# Fitting a helical minibinder to a RelE/StbE toxin

A binder for this site has to cover exposed hydrophobic side chains while accommodating the acidic and polar residues scattered among them. The site is a mostly helical face of an addiction module toxin of the RelE/StbE family, from Pseudomonadota, and the 65-residue minibinder meets it with two helices. All structures and outcomes here come from computation rather than experiment.

Target sequence: MTPVWTPRALEDIAEVISYLAAENLQAADDLLARSLDLVEGTLVSQPNVGRPGRVEGTREAVVSPSYILVYRVTAHQIEILAFRHTSRLWPDQF

Starting binder: MDSESKYLAKVIKKFKKMYKKHRKKLKKRLKKAKNKKKKRKIKKKLQILMRILQRLFKILLKVLQ

A model of the two together, with the target as the first chain:
């Protein structure tokens, strides 16, 4: 099962990492490392570990207290749809 | 140039800009550092910055692949 990222998900995480890097490079690296470990490790071995997402057909996995990863499981892929702060408003669909 | 190539170029430019900004700042601090312990901490931050860039490019390669 292969993880793939949408353009939105890449832009989301890149924006967060750029913001954090301005304040603390280690924190930015830690968050990025946690995100990759989740996507390439945990989600590959346990695709349904995240809770059912707020958007139909999606799941949500916690990366840290402040950030979640929104994803979809298909027959052969894990699609990373968004990377969002936990307090942010959700769209109706991805 | 197609829309995927334009998107890729834009993202790469953003990553390079972030990297160059932080690298320049850290290099200035390295030049001003007076002892080996401070120099070592700054050099470690440069390594972390490079690792962040490498990880972001790793994700980029998995977009639409």
């Amino acid at each position: 099962m292969t993880p793939v990222w949408t353009p939105r998900a890449l832009e989301d995480i890149a924006e967060v990492i750029s913001y954090l890097a301005a304040e603390n490079l280690q924190a930015a690296d830690d968050l990025l490392a946690r995100s990759l470990d989740l996507v390439e490790g945990t989600l590959v071995s346990q695709p349904n570990v995240g809770r059912p997402g707020r958007v139909e057909g999606t799941r949500e996995a916690v990366v840290s207290p402040s950030y979640i990863l929104v994803y979809r499981v298909t027959a052969h892929q894990i699609e990373i749809l968004a990377f969002r702060h936990t307090s942010r408003l959700w769209p109706d669909q991805f | 140039m197609d829309s995927e190539s334009k998107y890729l170029a834009k993202v790469i430019k953003k990553f390079k800009k972030m990297y160059k900004k932080h690298r320049k700042k850290l290099k200035k601090r390295l030049k001003k550092a007076k002892n080996k312990k401070k120099k070592r901490k700054i050099k470690k931050k440069l390594q972390i910055l490079m690792r962040i860039l490498q990880r972001l490019f790793k994700i980029l390669l998995k977009v639409l692949q």

Each trial modifies the best design so far and is compared with it. Only improvements carry forward.

## Trial 1: His22→Ile + Ile59→Leu

What His22→Ile + Ile59→Leu does to predicted binding is leave it about as it is. Ile22 lies against target Ala21, as histidine does. Leu59 keeps target Trp5, Leu10 and Leu36 but loses Ile13, so that contact seems dispensable.

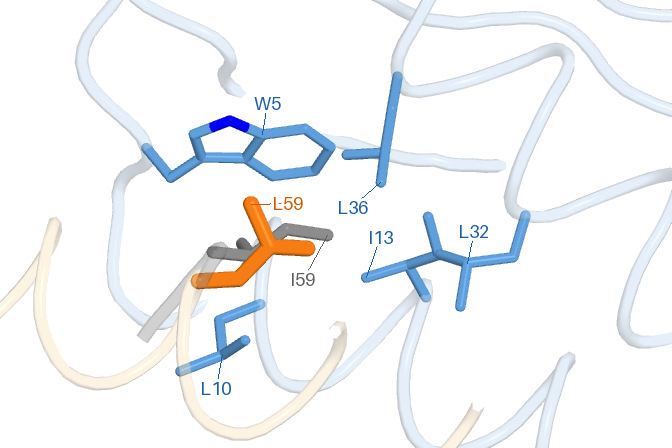
Ile59→Leu near target Trp5, Leu10, Ile13 and Leu36, with the old side chain gray, the new one orange and target residues blue. Here and below, any dashes link polar atoms that lie close in one sampled model; the text counts only contacts that most of the models share.

## Trial 2: Phe15→Leu + Gln65→Leu

Per the model, Phe15→Leu + Gln65→Leu probably leaves recognition of the target intact. Phe15 rests on target Ala14, which leucine only grazes, suggesting that the ring contributes little. Binder position 65 hardly engages the target in either form.

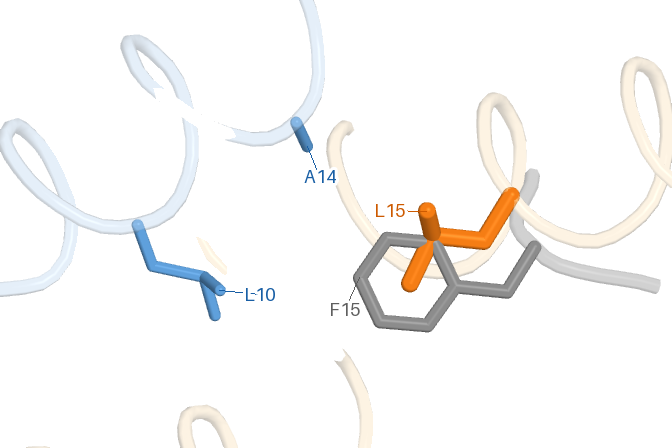
Phe15→Leu beside target Leu10 and Ala14.

## Trial 3: His22→Asn + Gln65→Pro

Think of His22→Asn + Gln65→Pro as neutral for predicted binding. Asn22 loosens the contact with target Ala21, and Pro65 finds no lasting partner. A new salt bridge from binder Lys10 to target Glu11 brings no net gain.

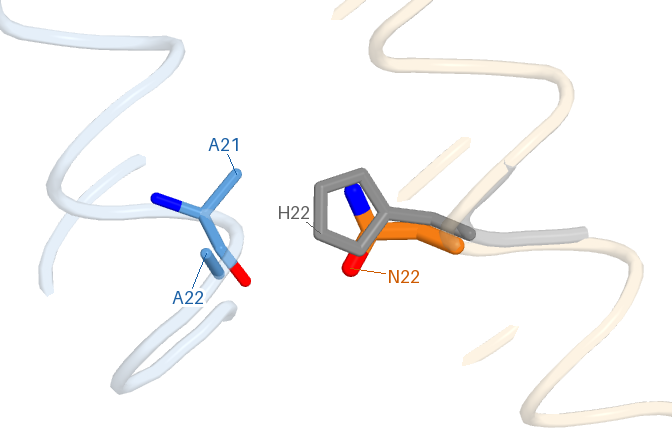
His22→Asn beside target Ala21 and Ala22.

## Trial 4: Tyr7→Phe + Phe15→Glu

What Tyr7→Phe + Phe15→Glu does to modelled binding is strengthen it, and both replacements carry forward. Phe7 gives up a hydrogen bond to the target Pro7 backbone but still covers Pro7 and Glu11. Binder Glu15 keeps target Ala14 and adds a hydrogen bond to Ser18, whose hydroxyl suits a carboxylate. Binder Glu4 and Leu8 also settle onto target Pro7, with Leu8 reaching Leu10. Either replacement could be responsible.

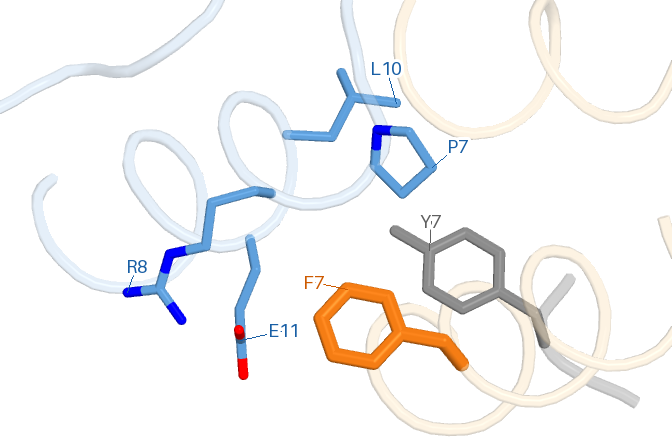
Tyr7→Phe among target Pro7, Arg8, Leu10 and Glu11.

## Trial 5: Phe7→Tyr + Leu56→Lys

Per the model, Phe7→Tyr + Leu56→Lys probably impairs recognition severely. Tyr7 hydrogen-bonds to target Glu11 but leaves Pro7. Lys56 trades leucine's contact with target Ala14 for Ile17 and a hydrogen bond to Ser18. The new polar bonds may not repay the lost packing and the cost of putting a charge in nonpolar surroundings.

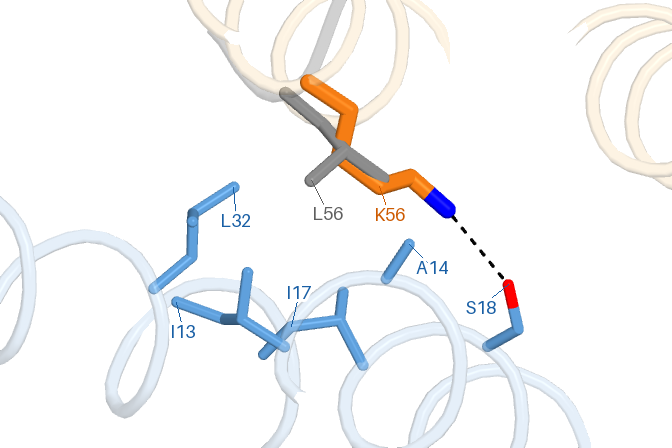
Leu56→Lys near target Ala14, Ile17 and Ser18.

## Trial 6: Ile48→Glu + Leu60→Ala

Think of Ile48→Glu + Leu60→Ala as a downgrade to predicted binding. Glu48 keeps isoleucine's place on target Leu25 and Asp29, bringing two negative charges together. Ala60 nearly loses leucine's contact with target Leu10. Repulsion and poorer packing are both plausible causes.

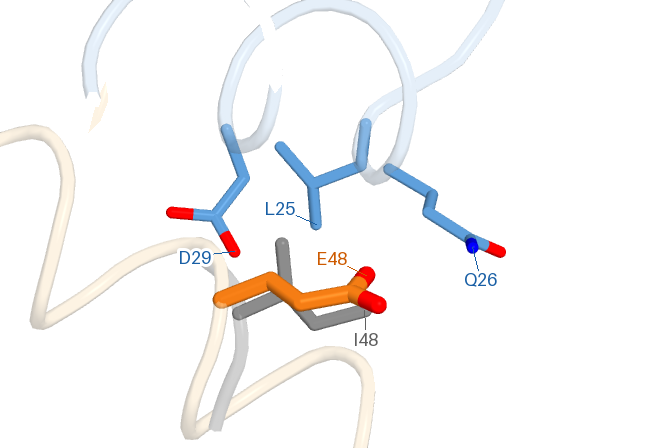
Ile48→Glu beside target Leu25, Gln26 and Asp29.

## Trial 7: Lys14→Arg + Tyr19→Arg

Lys14→Arg + Tyr19→Arg leaves computed binding much as it is. Where Lys14 only brushes the target, Arg14 forms a salt bridge with target Glu11 and lies along Ala14, Glu15 and Ser18. Arg19 loses tyrosine's contact with target Ser18, and binder Glu15 loses its hydrogen bond there, so gains and losses may cancel.

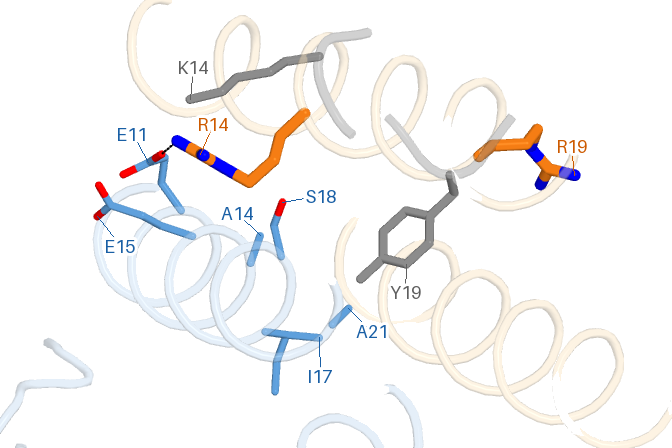
Lys14→Arg + Tyr19→Arg near target Glu11, Ala14, Glu15 and Ser18.

## Trial 8: Ile48→Arg + Leu60→Met

In the model, Ile48→Arg + Leu60→Met probably damages recognition badly. Arg48 keeps isoleucine's partners and adds a salt bridge to target Asp29, while Met60 stays on target Leu10. The contacts do not explain the loss.

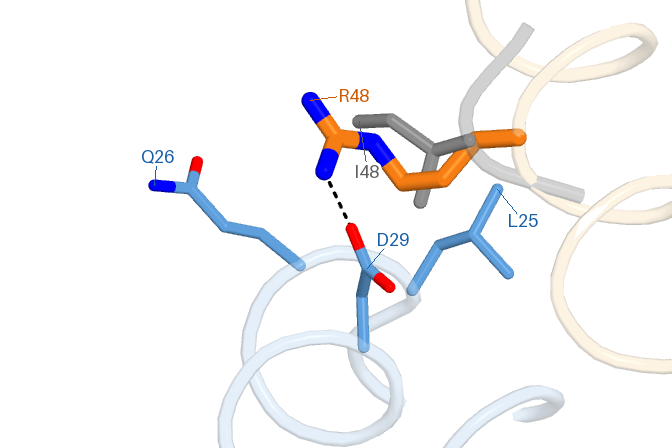
Ile48→Arg beside target Leu25, Gln26 and Asp29.

## Trial 9: Glu15→Phe + Arg55→Gln

Think of Glu15→Phe + Arg55→Gln as a step down in expected binding. Phe15 cannot hydrogen-bond to target Ser18, and Gln55 keeps target Leu32 and Leu36 but forfeits the Asp29 salt bridge. The binder shifts, and its Glu4 and Leu8 leave target Pro7. Perhaps the two polar links help hold it in register.

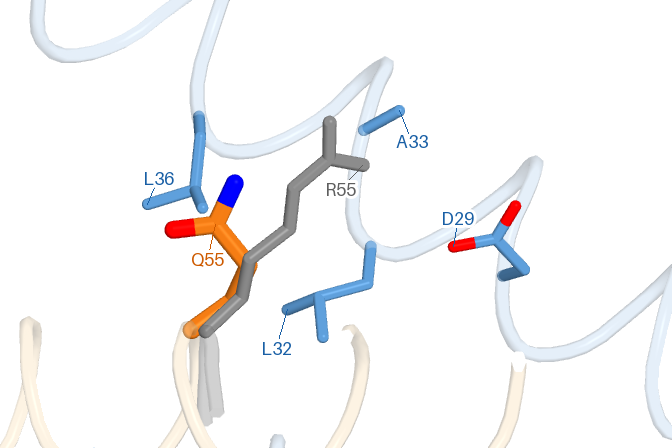
Arg55→Gln near target Asp29, Leu32 and Leu36.

## Trial 10: Lys45→Gln + Arg51→Lys

What Lys45→Gln + Arg51→Lys does to predicted binding is very little. Gln45 still leans on target Leu25, and Lys51 preserves the salt bridge to target Asp29. Either cation apparently serves at binder position 51.

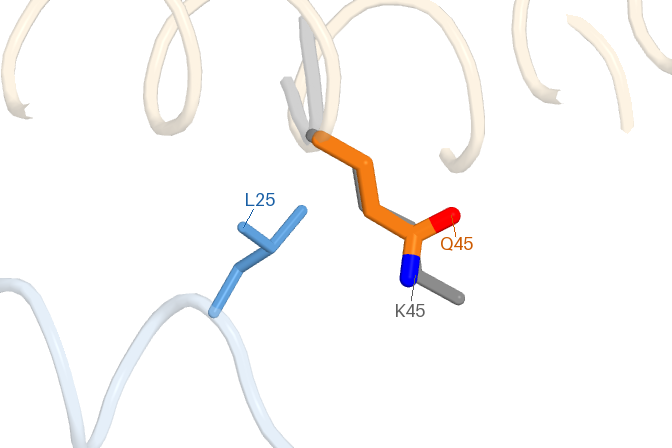
Lys45→Gln beside target Leu25.

## Trial 11: Phe7→Leu + Tyr19→Phe

Per the model, Phe7→Leu + Tyr19→Phe probably impairs recognition sharply. Leu7 retains target Glu11 but loses Pro7, and Phe19 all but leaves target Ser18. Since losing Tyr19 is tolerated in trial 7, suspicion falls on position 7, where a flat ring would suit proline's nonpolar face.

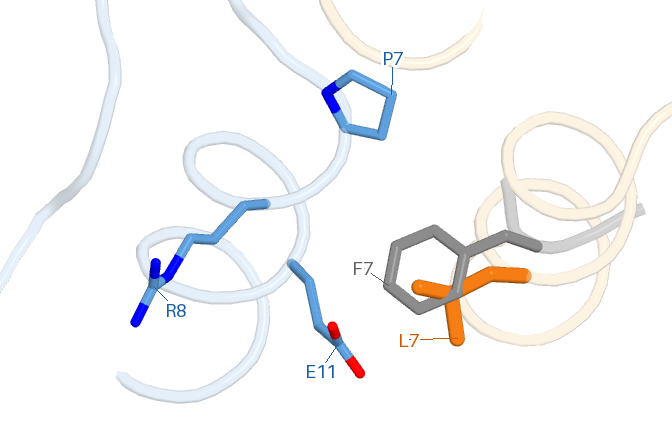
Phe7→Leu near target Pro7, Arg8 and Glu11.

## Trial 12: Glu4→Leu + Ile48→Val

Think of Glu4→Leu + Ile48→Val as a large downgrade to modelled binding. Leu4 stays on target Pro7, and Val48 on target Leu25 and Asp29. Elsewhere, binder Val11 and Tyr19 lose target Glu11 and Ser18 respectively, but these changes hardly account for so large a drop.

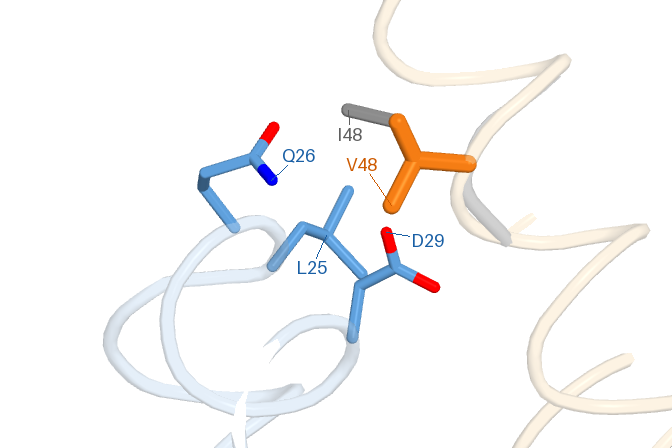
Ile48→Val beside target Leu25, Gln26 and Asp29.

## Trial 13: Met18→Lys + Val63→Gln

What Met18→Lys + Val63→Gln does to predicted binding is strengthen it, making this the best design so far. Lys18 turns methionine's simple contact with target Ser18 into a hydrogen bond. Gln63 keeps valine's contact with target Leu10 and hydrogen-bonds to the Trp5 backbone. Both supply partners for polar target groups, which may explain the gain, though their shares cannot be separated.

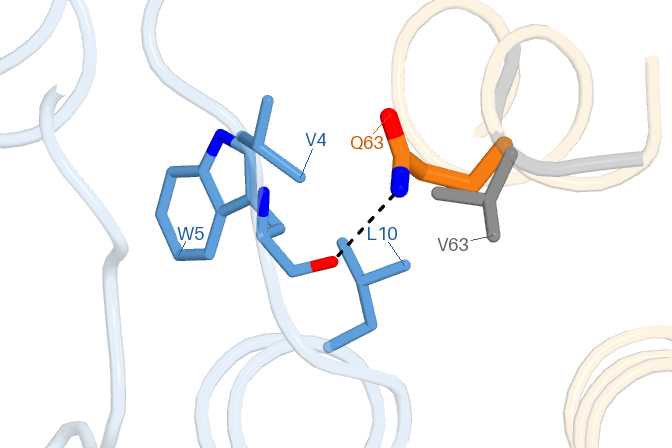
Val63→Gln near target Val4, Trp5 and Leu10.

## Trial 14: Val11→Leu + Ile52→Thr

According to the model, Val11→Leu + Ile52→Thr probably impairs recognition greatly. Leu11 extends valine's contact with target Glu11 to Leu10 and Ala14. Thr52 exchanges packing against target Ala28 and Asp29 for a hydrogen bond to Asp29, and binder Lys14 loses its salt bridge to target Glu15. Lost nonpolar cover at position 52 or crowding at 11 could be responsible.

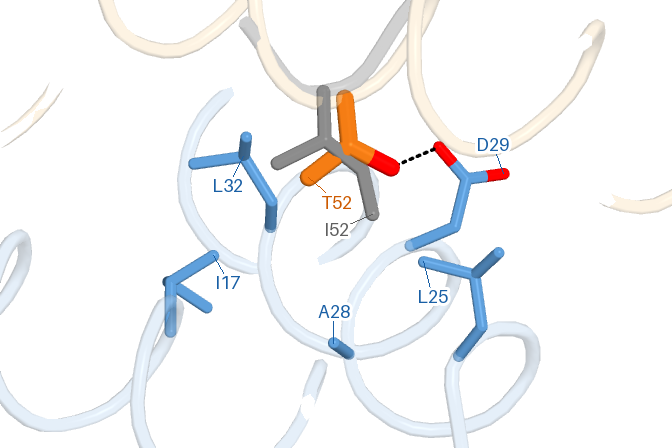
Ile52→Thr among target Leu25, Ala28, Asp29 and Leu32.

## Trial 15: Ile52→Thr + Ile59→Leu

Think of Ile52→Thr + Ile59→Leu as a downgrade to computed binding. Thr52 makes the same exchange at target Asp29, while Leu59 keeps target Trp5 and Leu10 but loses Leu36. Threonine is the likelier cause, since it recurs in two setbacks and Leu59 is tolerated in trial 1, albeit in an earlier design.

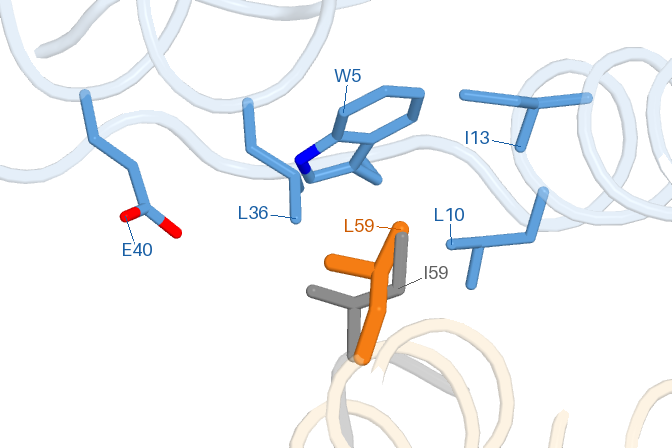
Ile59→Leu near target Trp5, Leu10 and Leu36.

## Trial 16: Glu15→Arg + Arg55→His

What Glu15→Arg + Arg55→His does to predicted binding is weaken it greatly. Arg15 touches target Ala14 and Glu15 but lacks the hydrogen bond to Ser18. His55 contacts target Leu32 and Leu36 without the Asp29 salt bridge. The same two links disappear in trial 9, suggesting that at least one matters.

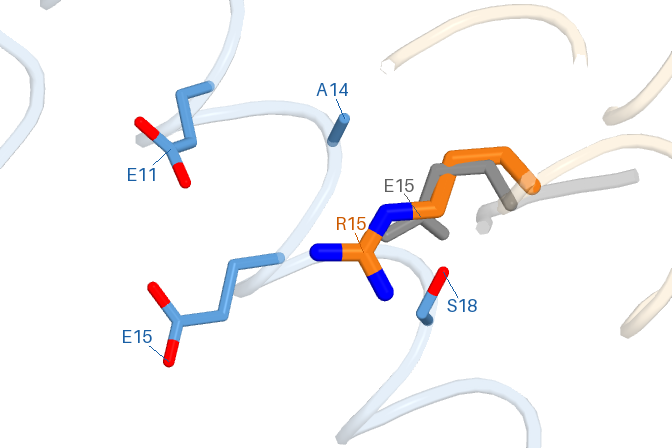
Binder Glu15→Arg near target Glu11, Ala14, Glu15 and Ser18.

## Trial 17: Phe7→Lys + Leu8→Phe

Per the model, Phe7→Lys + Leu8→Phe probably impairs recognition. Lys7 keeps target Pro7 but loses Glu11, despite their opposite charges. Phe8 adds target Trp5 and Thr6 to leucine's contacts, while binder Glu15 loses its hydrogen bond to target Ser18. A ring at position 8 seems no substitute for one at 7.

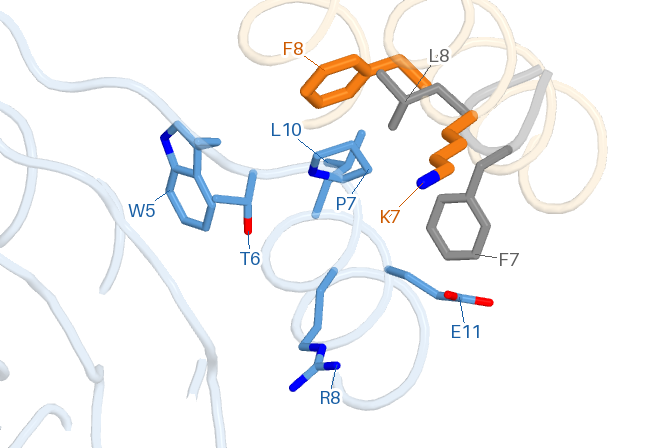
Phe7→Lys + Leu8→Phe near target Trp5, Thr6, Pro7, Leu10 and Glu11.

## The final design: Tyr7→Phe + Phe15→Glu + Met18→Lys + Val63→Gln

The best design overall comes from trial 13. It is predicted to bind better than the start, with a confidently modelled interface.

Final binder: MDSESKFLAKVIKKEKKKYKKHRKKLKKRLKKAKNKKKKRKIKKKLQILMRILQRLFKILLKQLQ

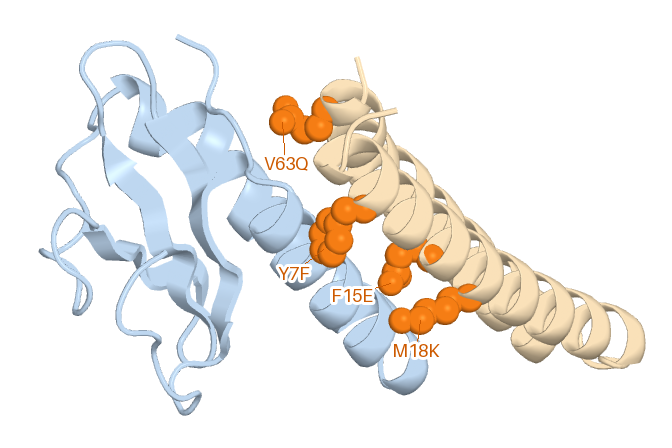
The final complex, with the target pale blue, the binder pale orange and side chains that differ from the start as orange spheres.

## What this target wants

The predictions favor nonpolar cover in two places. Binder Phe7, Leu8, Ile59 and Leu60 cover the patch around target Trp5, Pro7 and Leu10, while binder Ile48, Leu49, Ile52 and Leu56 cover target Leu25, Ala28 and Leu32.

Around that packing, they favor matched polar partners: a cation at binder position 51 and arginine at 55 for target Asp29, binder Glu15 and Lys18 for target Ser18, and binder Gln63 for the target Trp5 backbone. Binder positions 22, 45 and 65 appear more permissive.

Because replacements come in pairs, single-position preferences remain inferences. Still, the predictions argue against giving up Phe7 or Arg55, shortening or charging Ile48, and making position 52 or 56 polar, even when that adds a hydrogen bond or salt bridge.